Researcher: The target is a DNA-binding protein from Pseudomonadota, possibly just one domain of it, and the binder is an 88-residue minibinder.

Target sequence: MMQTVSIPPNLAEISKGRDHIQTAEVARITNHKPQTVRKSYCMTGAYFGIRPLKLGNRLLWPVADIAKLLNGGVAQ

Starting binder: DEETIRELERILDELEKEQSEDHIDEMISKQRYVNKKIERLLKETKSGKILKKARKLMKRLNKIIDKVIELMEKLEKEADEEEEEENQ

Where do they meet?

Modeller: Binder helices 2 and 3 lie against a target helix carrying Q35, R38, K39, Y41, C42 and M43, and reach nearby K54, N57, R58 and L59. The site mixes positive charges with hydrophobic surface. All structures and binding effects here are model predictions, and experiments might show otherwise.

Researcher: The first step changes the binder with N62->D, I65->S, I69->L and E73->D. N62 grazes target K39, I65 rests on K39 and M43, and I69 and E73 both meet Q35 and R38. Does this undermine the starting design?

Modeller: Yes, predicted binding weakens. D62 and D73 form salt bridges with target K39 and R38, and L69 reaches C42, but S65 hardly meets K39 or M43. The new charge pairs may not repay that lost hydrophobic cover.

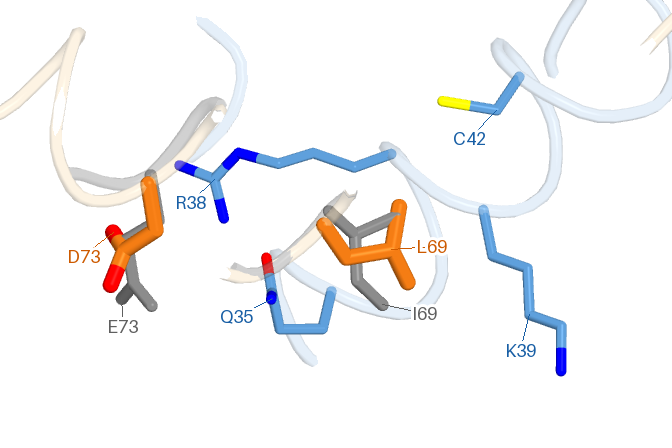
I69->L and E73->D beside target Q35, R38, K39 and C42, with old side chains gray, new ones orange and target residues blue. Each close-up shows one of several predicted models, with close polar atoms joined by dashes; the description keeps to bonds found in a majority of the models.

Researcher: Q19 is in a binder loop with no lasting contact, and I28 sits against target Y41 and C42. Following Q19->P and I28->V, how does binding compare?

Modeller: It is predicted to be better, so this becomes the parent sequence. V28 keeps both contacts, binder E21 gains a hydrogen bond to target N57, and binder I65 reaches C42. The smaller valine may let the helices settle, or proline may steady the loop.

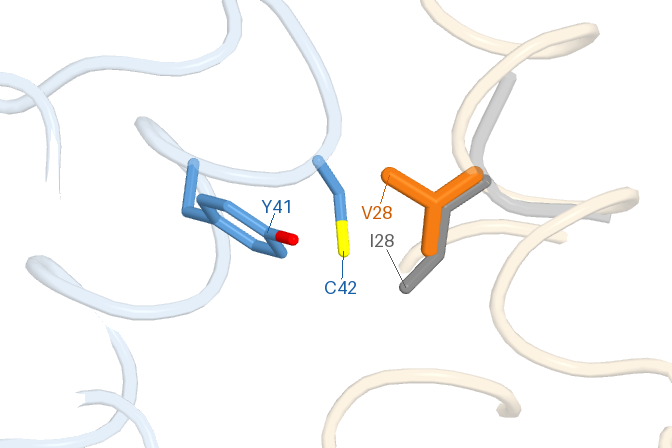
I28->V beside target Y41 and C42.

Researcher: Binder L75 lies on target N57, and D80 pairs with R58. Is L75->M with D80->W an upgrade?

Modeller: No, a predicted downgrade. M75 stays on target N57 and W80 spreads over Q22, R58 and L60, but the salt bridge goes, as does binder V28's contact with Y41. Added surface seems a poor substitute for charge beside this arginine.

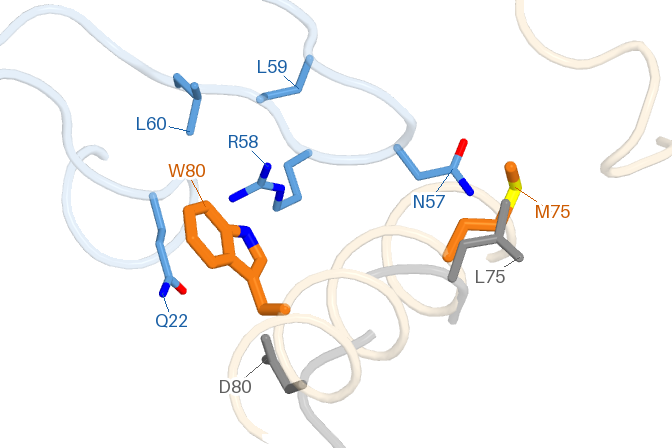
D80->W and L75->M near target Q22, N57, R58 and L60.

Researcher: Next come E73->R, E76->D, A79->R and D80->N. E73 lies on target Q35 and R38, E76 pairs with R38, A79 grazes R58, and D80 pairs with it. Do these undermine the parent sequence?

Modeller: Yes, in the model they do. D76 keeps its salt bridge, but N80 trades its own for a hydrogen bond to target Q22. R73 and R79 sit against target R38 and R58, so repulsion is a likely cost.

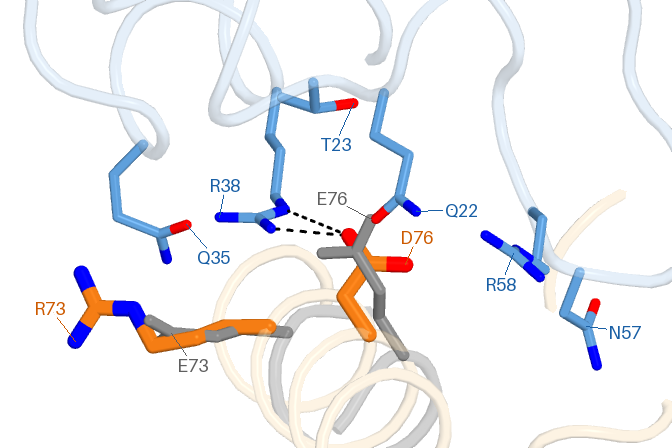
E76->D and E73->R near target Q35, R38 and R58.

Researcher: Binder R32 hydrogen-bonds to target Y41 and covers T44 and G45, close to R51. I24 grazes K54, E73 meets Q35 and R38, and A79 grazes R58. How does the binder fare following I24->T, R32->P, E73->P and A79->P?

Modeller: Its predicted binding is far worse. P32 touches target M43 and T44 but has no bond to Y41, and binder D66 loses its pairing with K39. Proline lacks the backbone hydrogen a helix needs, so three of them probably distort both binding helices.

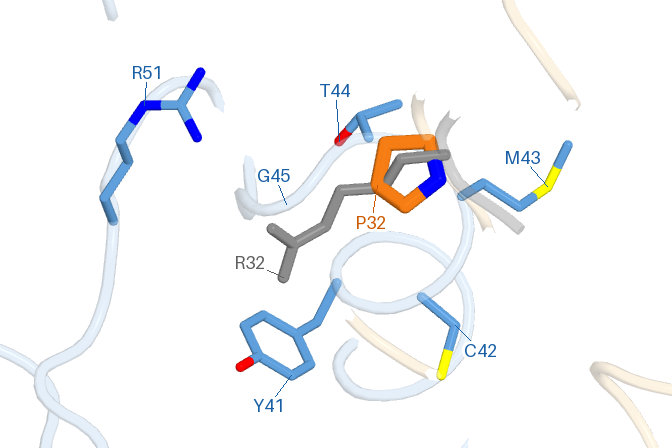
R32->P near target Y41, M43, T44 and G45.

Researcher: Binder D25 and E76 form salt bridges with target K54 and R38, respectively. Is D25->E with E76->L an upgrade?

Modeller: No, a large predicted downgrade, and the binder shifts position. L76 touches target R38, Y41, N57 and L59, but E25 holds nothing steadily and binder V28 leaves Y41 and C42. Although binder E73 now pairs with R38, the original bridges may be what keeps the binder aligned.

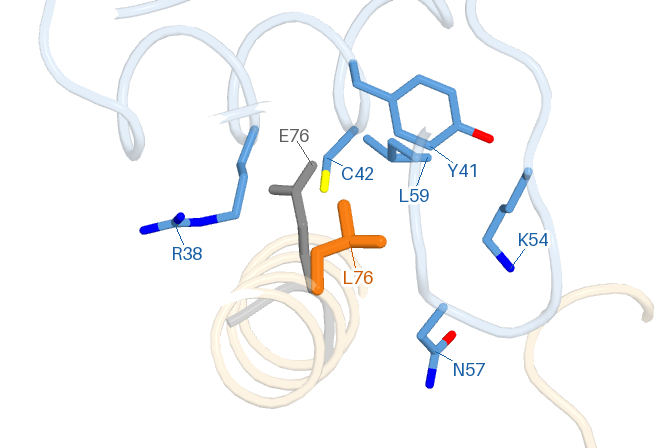
E76->L near target R38, Y41, N57 and L59, with the old binder laid onto the new pose.

Researcher: Consider I24->G, I69->Y, E70->A and L75->M. I24 and E70 only brush target K54 and Q35, I69 covers Q35, R38 and K39, and L75 meets N57. Does this undermine binding?

Modeller: Yes, severely, by prediction. The changed residues keep much the same partners, so their contacts explain little. Elsewhere, hydrogen bonds to target N57 and M43 disappear. Glycine may loosen helix 2, or tyrosine may be too bulky.

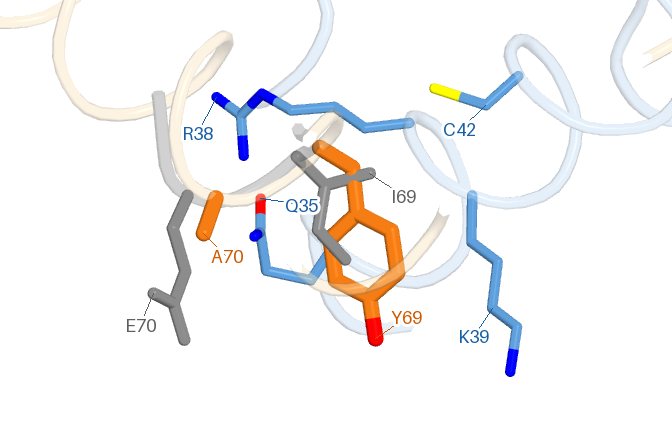
I69->Y and E70->A near target Q35, R38 and K39.

Researcher: Binder I65 covers target K39, C42 and M43, next to I69 on Q35, R38 and K39. Following I65->Y and I69->H, where does binding stand?

Modeller: Far below the parent sequence in the prediction. Y65 hydrogen-bonds to the target backbone at Q35 and K39, and H69 to R38, yet binder D66 loses K39 and V28 loses Y41. Two rings probably crowd the target helix.

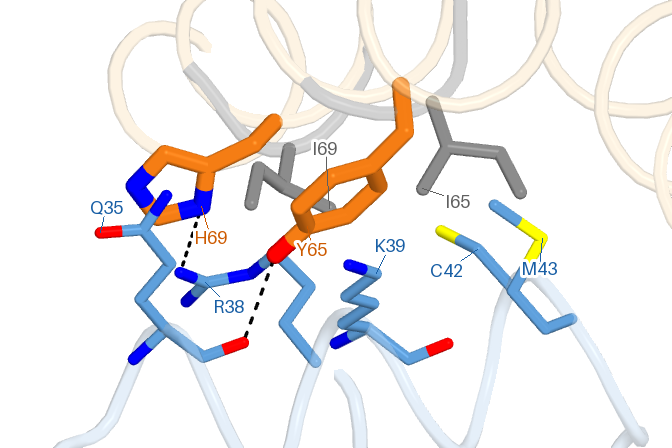
I65->Y and I69->H against target Q35, R38, K39, C42 and M43.

Researcher: Those same isoleucines change in I65->V, I69->V, E70->K and L71->I. E70 skims target Q35, and L71 has no regular partner. Is that an upgrade?

Modeller: No, more of a predicted sidegrade, so the parent sequence stays. V69 still covers target Q35, R38 and K39, while V65 keeps K39 and M43 but misses C42. Valine is branched and hydrophobic like isoleucine, which probably preserves most of the fit.

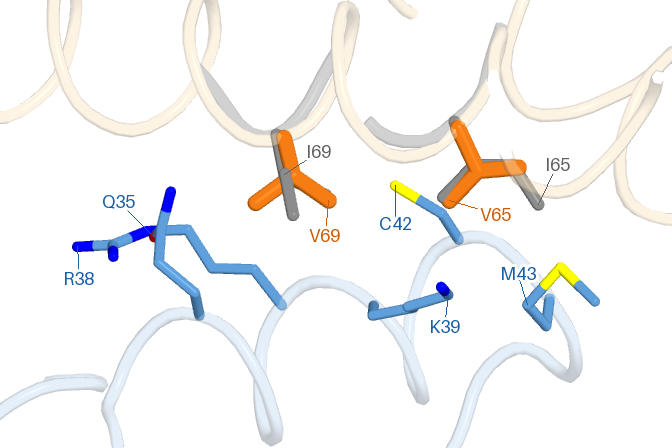
I69->V and I65->V against target Q35, R38, K39 and M43.

Researcher: With binder I69 still on target Q35, R38 and K39, and A79 just reaching R58, do I69->L and A79->E undermine the interface?

Modeller: Yes, modelled binding falls. E79 gains a salt bridge with target R58 and a hydrogen bond to N57's backbone. However, L69 shifts its packing from Q35 to C42, and binder I65 loses C42. Leucine's different branching may disturb its neighbours.

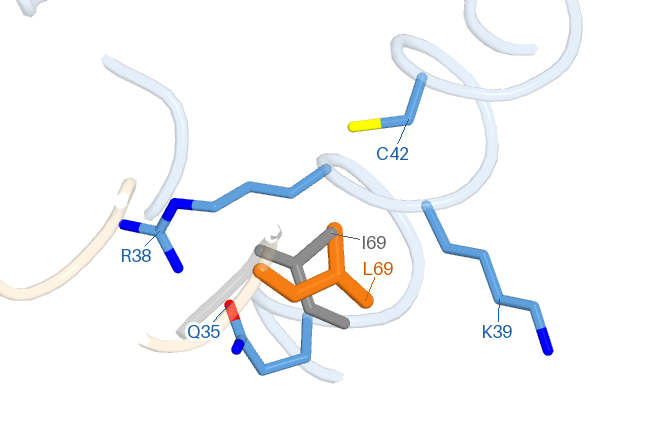
I69->L beside target Q35, R38, K39 and C42.

Researcher: Now Q31->M, R32->Q, K59->R and A79->E. Q31 brushes target C42, R32 bonds to Y41 near the positive R51, binder K59 has no stable contact, and A79 grazes R58. How does the result compare?

Modeller: It is predicted to bind better and becomes the parent sequence. M31 settles on target C42. Q32 keeps the bond to Y41's backbone and covers M43 and T44 without putting a positive charge near R51. E79 bonds to N57 and pairs with R58, while R59 still has no partner. The first three contacts could all help, and the presence of E79 here casts more suspicion on L69 in the previous step.

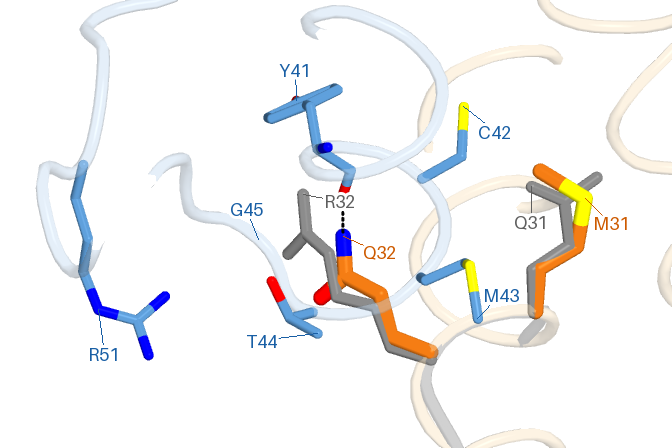
R32->Q and Q31->M near target Y41, C42, M43, T44 and R51.

Researcher: Is M31->L, N62->T, I69->A and E79->M an upgrade? M31 lies on target C42, N62 skims K39, I69 covers Q35, R38 and K39, and E79 holds N57 and R58.

Modeller: No, a sidegrade in the model, and it is not kept. L31 only brushes the target, T62 loses touch, A69 packs only on R38, and M79 lies on N57 and R58 without polar bonds. Binder V68 picks up C42, but the contacts hardly explain why so much is tolerated.

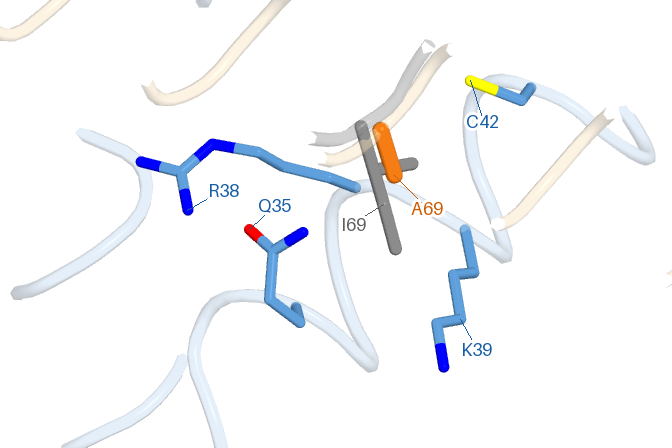
I69->A near target Q35, R38 and K39.

Researcher: Binder E83 forms a salt bridge with target R58, and I69 has its usual three partners. Do I69->V and E83->G undermine the parent sequence?

Modeller: Yes, predicted binding drops. V69 keeps target Q35, R38 and K39, while G83 makes no lasting contact. Since valine was tolerated in an earlier combination, the lost bridge or glycine's loosening of the helix is the likelier cause.

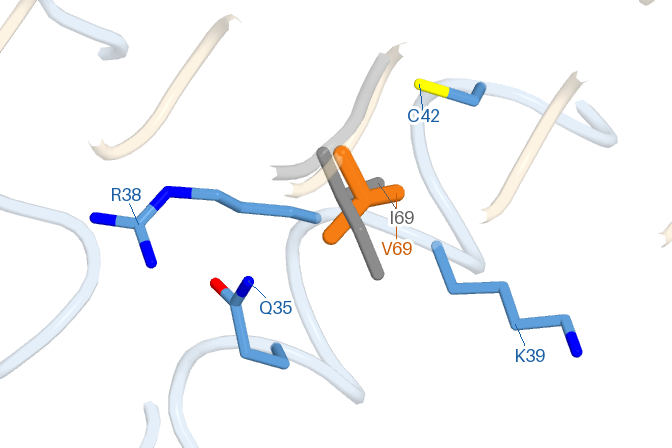
I69->V beside target Q35, R38 and K39.

Researcher: Binder Q32 bonds to target Y41's backbone and covers M43 and T44, while I69 lies by R38 and K39. What follows from Q32->A and I69->K?

Modeller: Far worse predicted binding, with no reliable placement of the binder and so no new contacts to read. Alanine cannot make a side-chain hydrogen bond, and lysine would bring positive charge to two positive target residues. Either could be responsible.

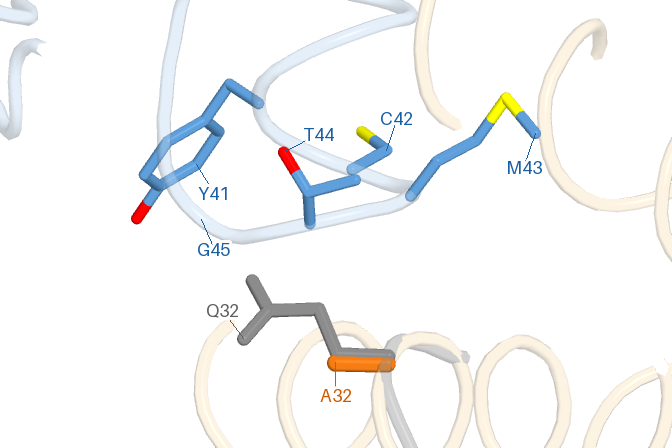
Q32->A near target Y41, M43 and T44, with the variant laid onto the earlier design's pose.

Researcher: Binder E21 hydrogen-bonds to target N57, and binder N35 touches M43 and bonds to its backbone. Is E21->Q with N35->F an upgrade?

Modeller: No, the prediction is a sidegrade, leaving the parent sequence in place. Q21 only skims target N57, while F35 covers M43 and T44. The ring's packing may offset the two lost hydrogen bonds.

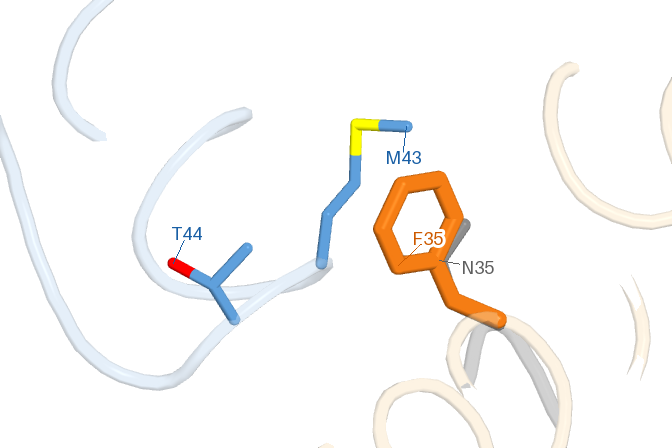
N35->F beside target M43 and T44.

Researcher: Take E21->Y, I24->T, E76->G and E79->L. E21 bonds to target N57, I24 grazes K54, E76 pairs with R38, and E79 holds N57 and R58. Does this undermine binding?

Modeller: Yes, predicted binding is much poorer, and the model finds no dependable arrangement. Three acids facing a positive site vanish together. Positions 21 and 79 have each lost their charge without evident harm, which makes G76 a suspect, though the losses may add up.

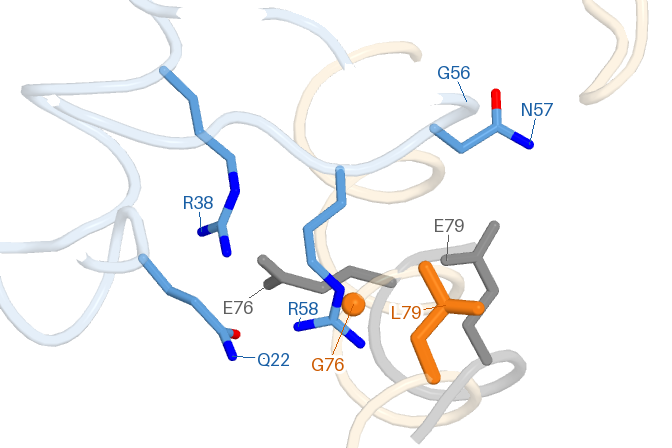
E79->L and E76->G near target R38, N57 and R58.

Researcher: E21 still bonds to target N57, and binder N35 to M43. Following E21->F and N35->L, how does the binder compare?

Modeller: It is expected to bind worse. F21 finds no steady partner, and L35 touches target M43 without the hydrogen bond. Contacts with Y41 and T44 also go. Leucine may compensate less well than phenylalanine did, though F21 could equally be the cause.

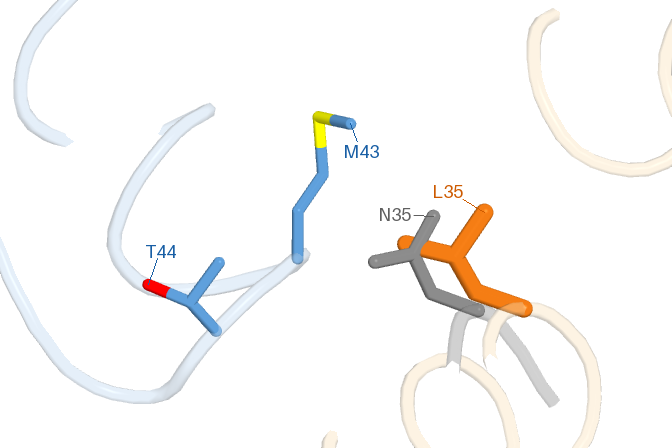
N35->L beside target M43 and T44.

Researcher: Is I65->L, D66->E, L75->Q and E76->T an upgrade? I65 covers target K39, C42 and M43, D66 pairs with K39, L75 meets N57, and E76 pairs with R38.

Modeller: No, a predicted downgrade. L65, E66 and Q75 keep their partners, but T76 scarcely reaches target R38, and binder M31 leaves C42. The missing salt bridge is a plausible cause.

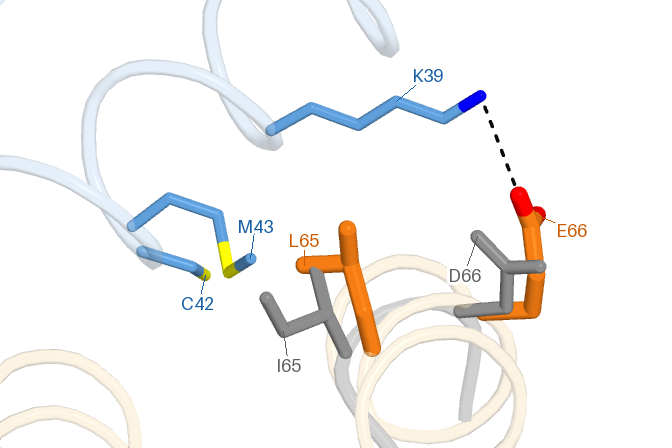
I65->L and D66->E beside target K39, C42 and M43.

Researcher: Which design comes out best overall?

Modeller: The one carrying Q19->P, I28->V, Q31->M, R32->Q, K59->R and A79->E. It is predicted to bind far better than the start, with a confidently modelled interface.

Final binder: DEETIRELERILDELEKEPSEDHIDEMVSKMQYVNKKIERLLKETKSGKILKKARKLMRRLNKIIDKVIELMEKLEKEEDEEEEEENQ

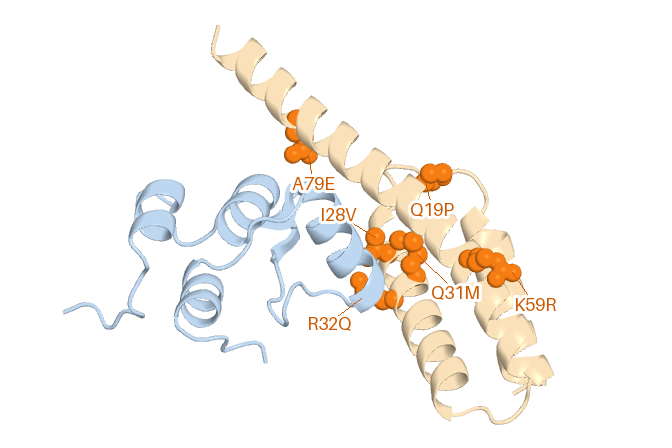
The whole final complex, with the target pale blue, the binder pale orange and side chains that differ from the start as orange spheres.

Researcher: What does this target want from a binder?

Modeller: The predictions favor a hydrophobic centre bordered by acids, though changes always came in groups, so single positions remain inferences. Binder V28, M31, I65 and M72 cover target Y41, C42, M43 and L59. Isoleucine or valine suits binder positions 65 and 69, and alanine can be tolerated at 69. A neutral hydrogen-bond donor at 32 suits target Y41's backbone, while 35 can meet M43 with asparagine or phenylalanine.

Around that centre, they favor binder D25 for target K54, D66 for K39, E76 for R38, and D80 and E83 for R58. Every design replacing E76 fares worse, whereas E79 appears more negotiable. They disfavor prolines or glycines in the binding helices, rings or leucine at 65 and 69, and new positive charges facing target R38, K39 or R58.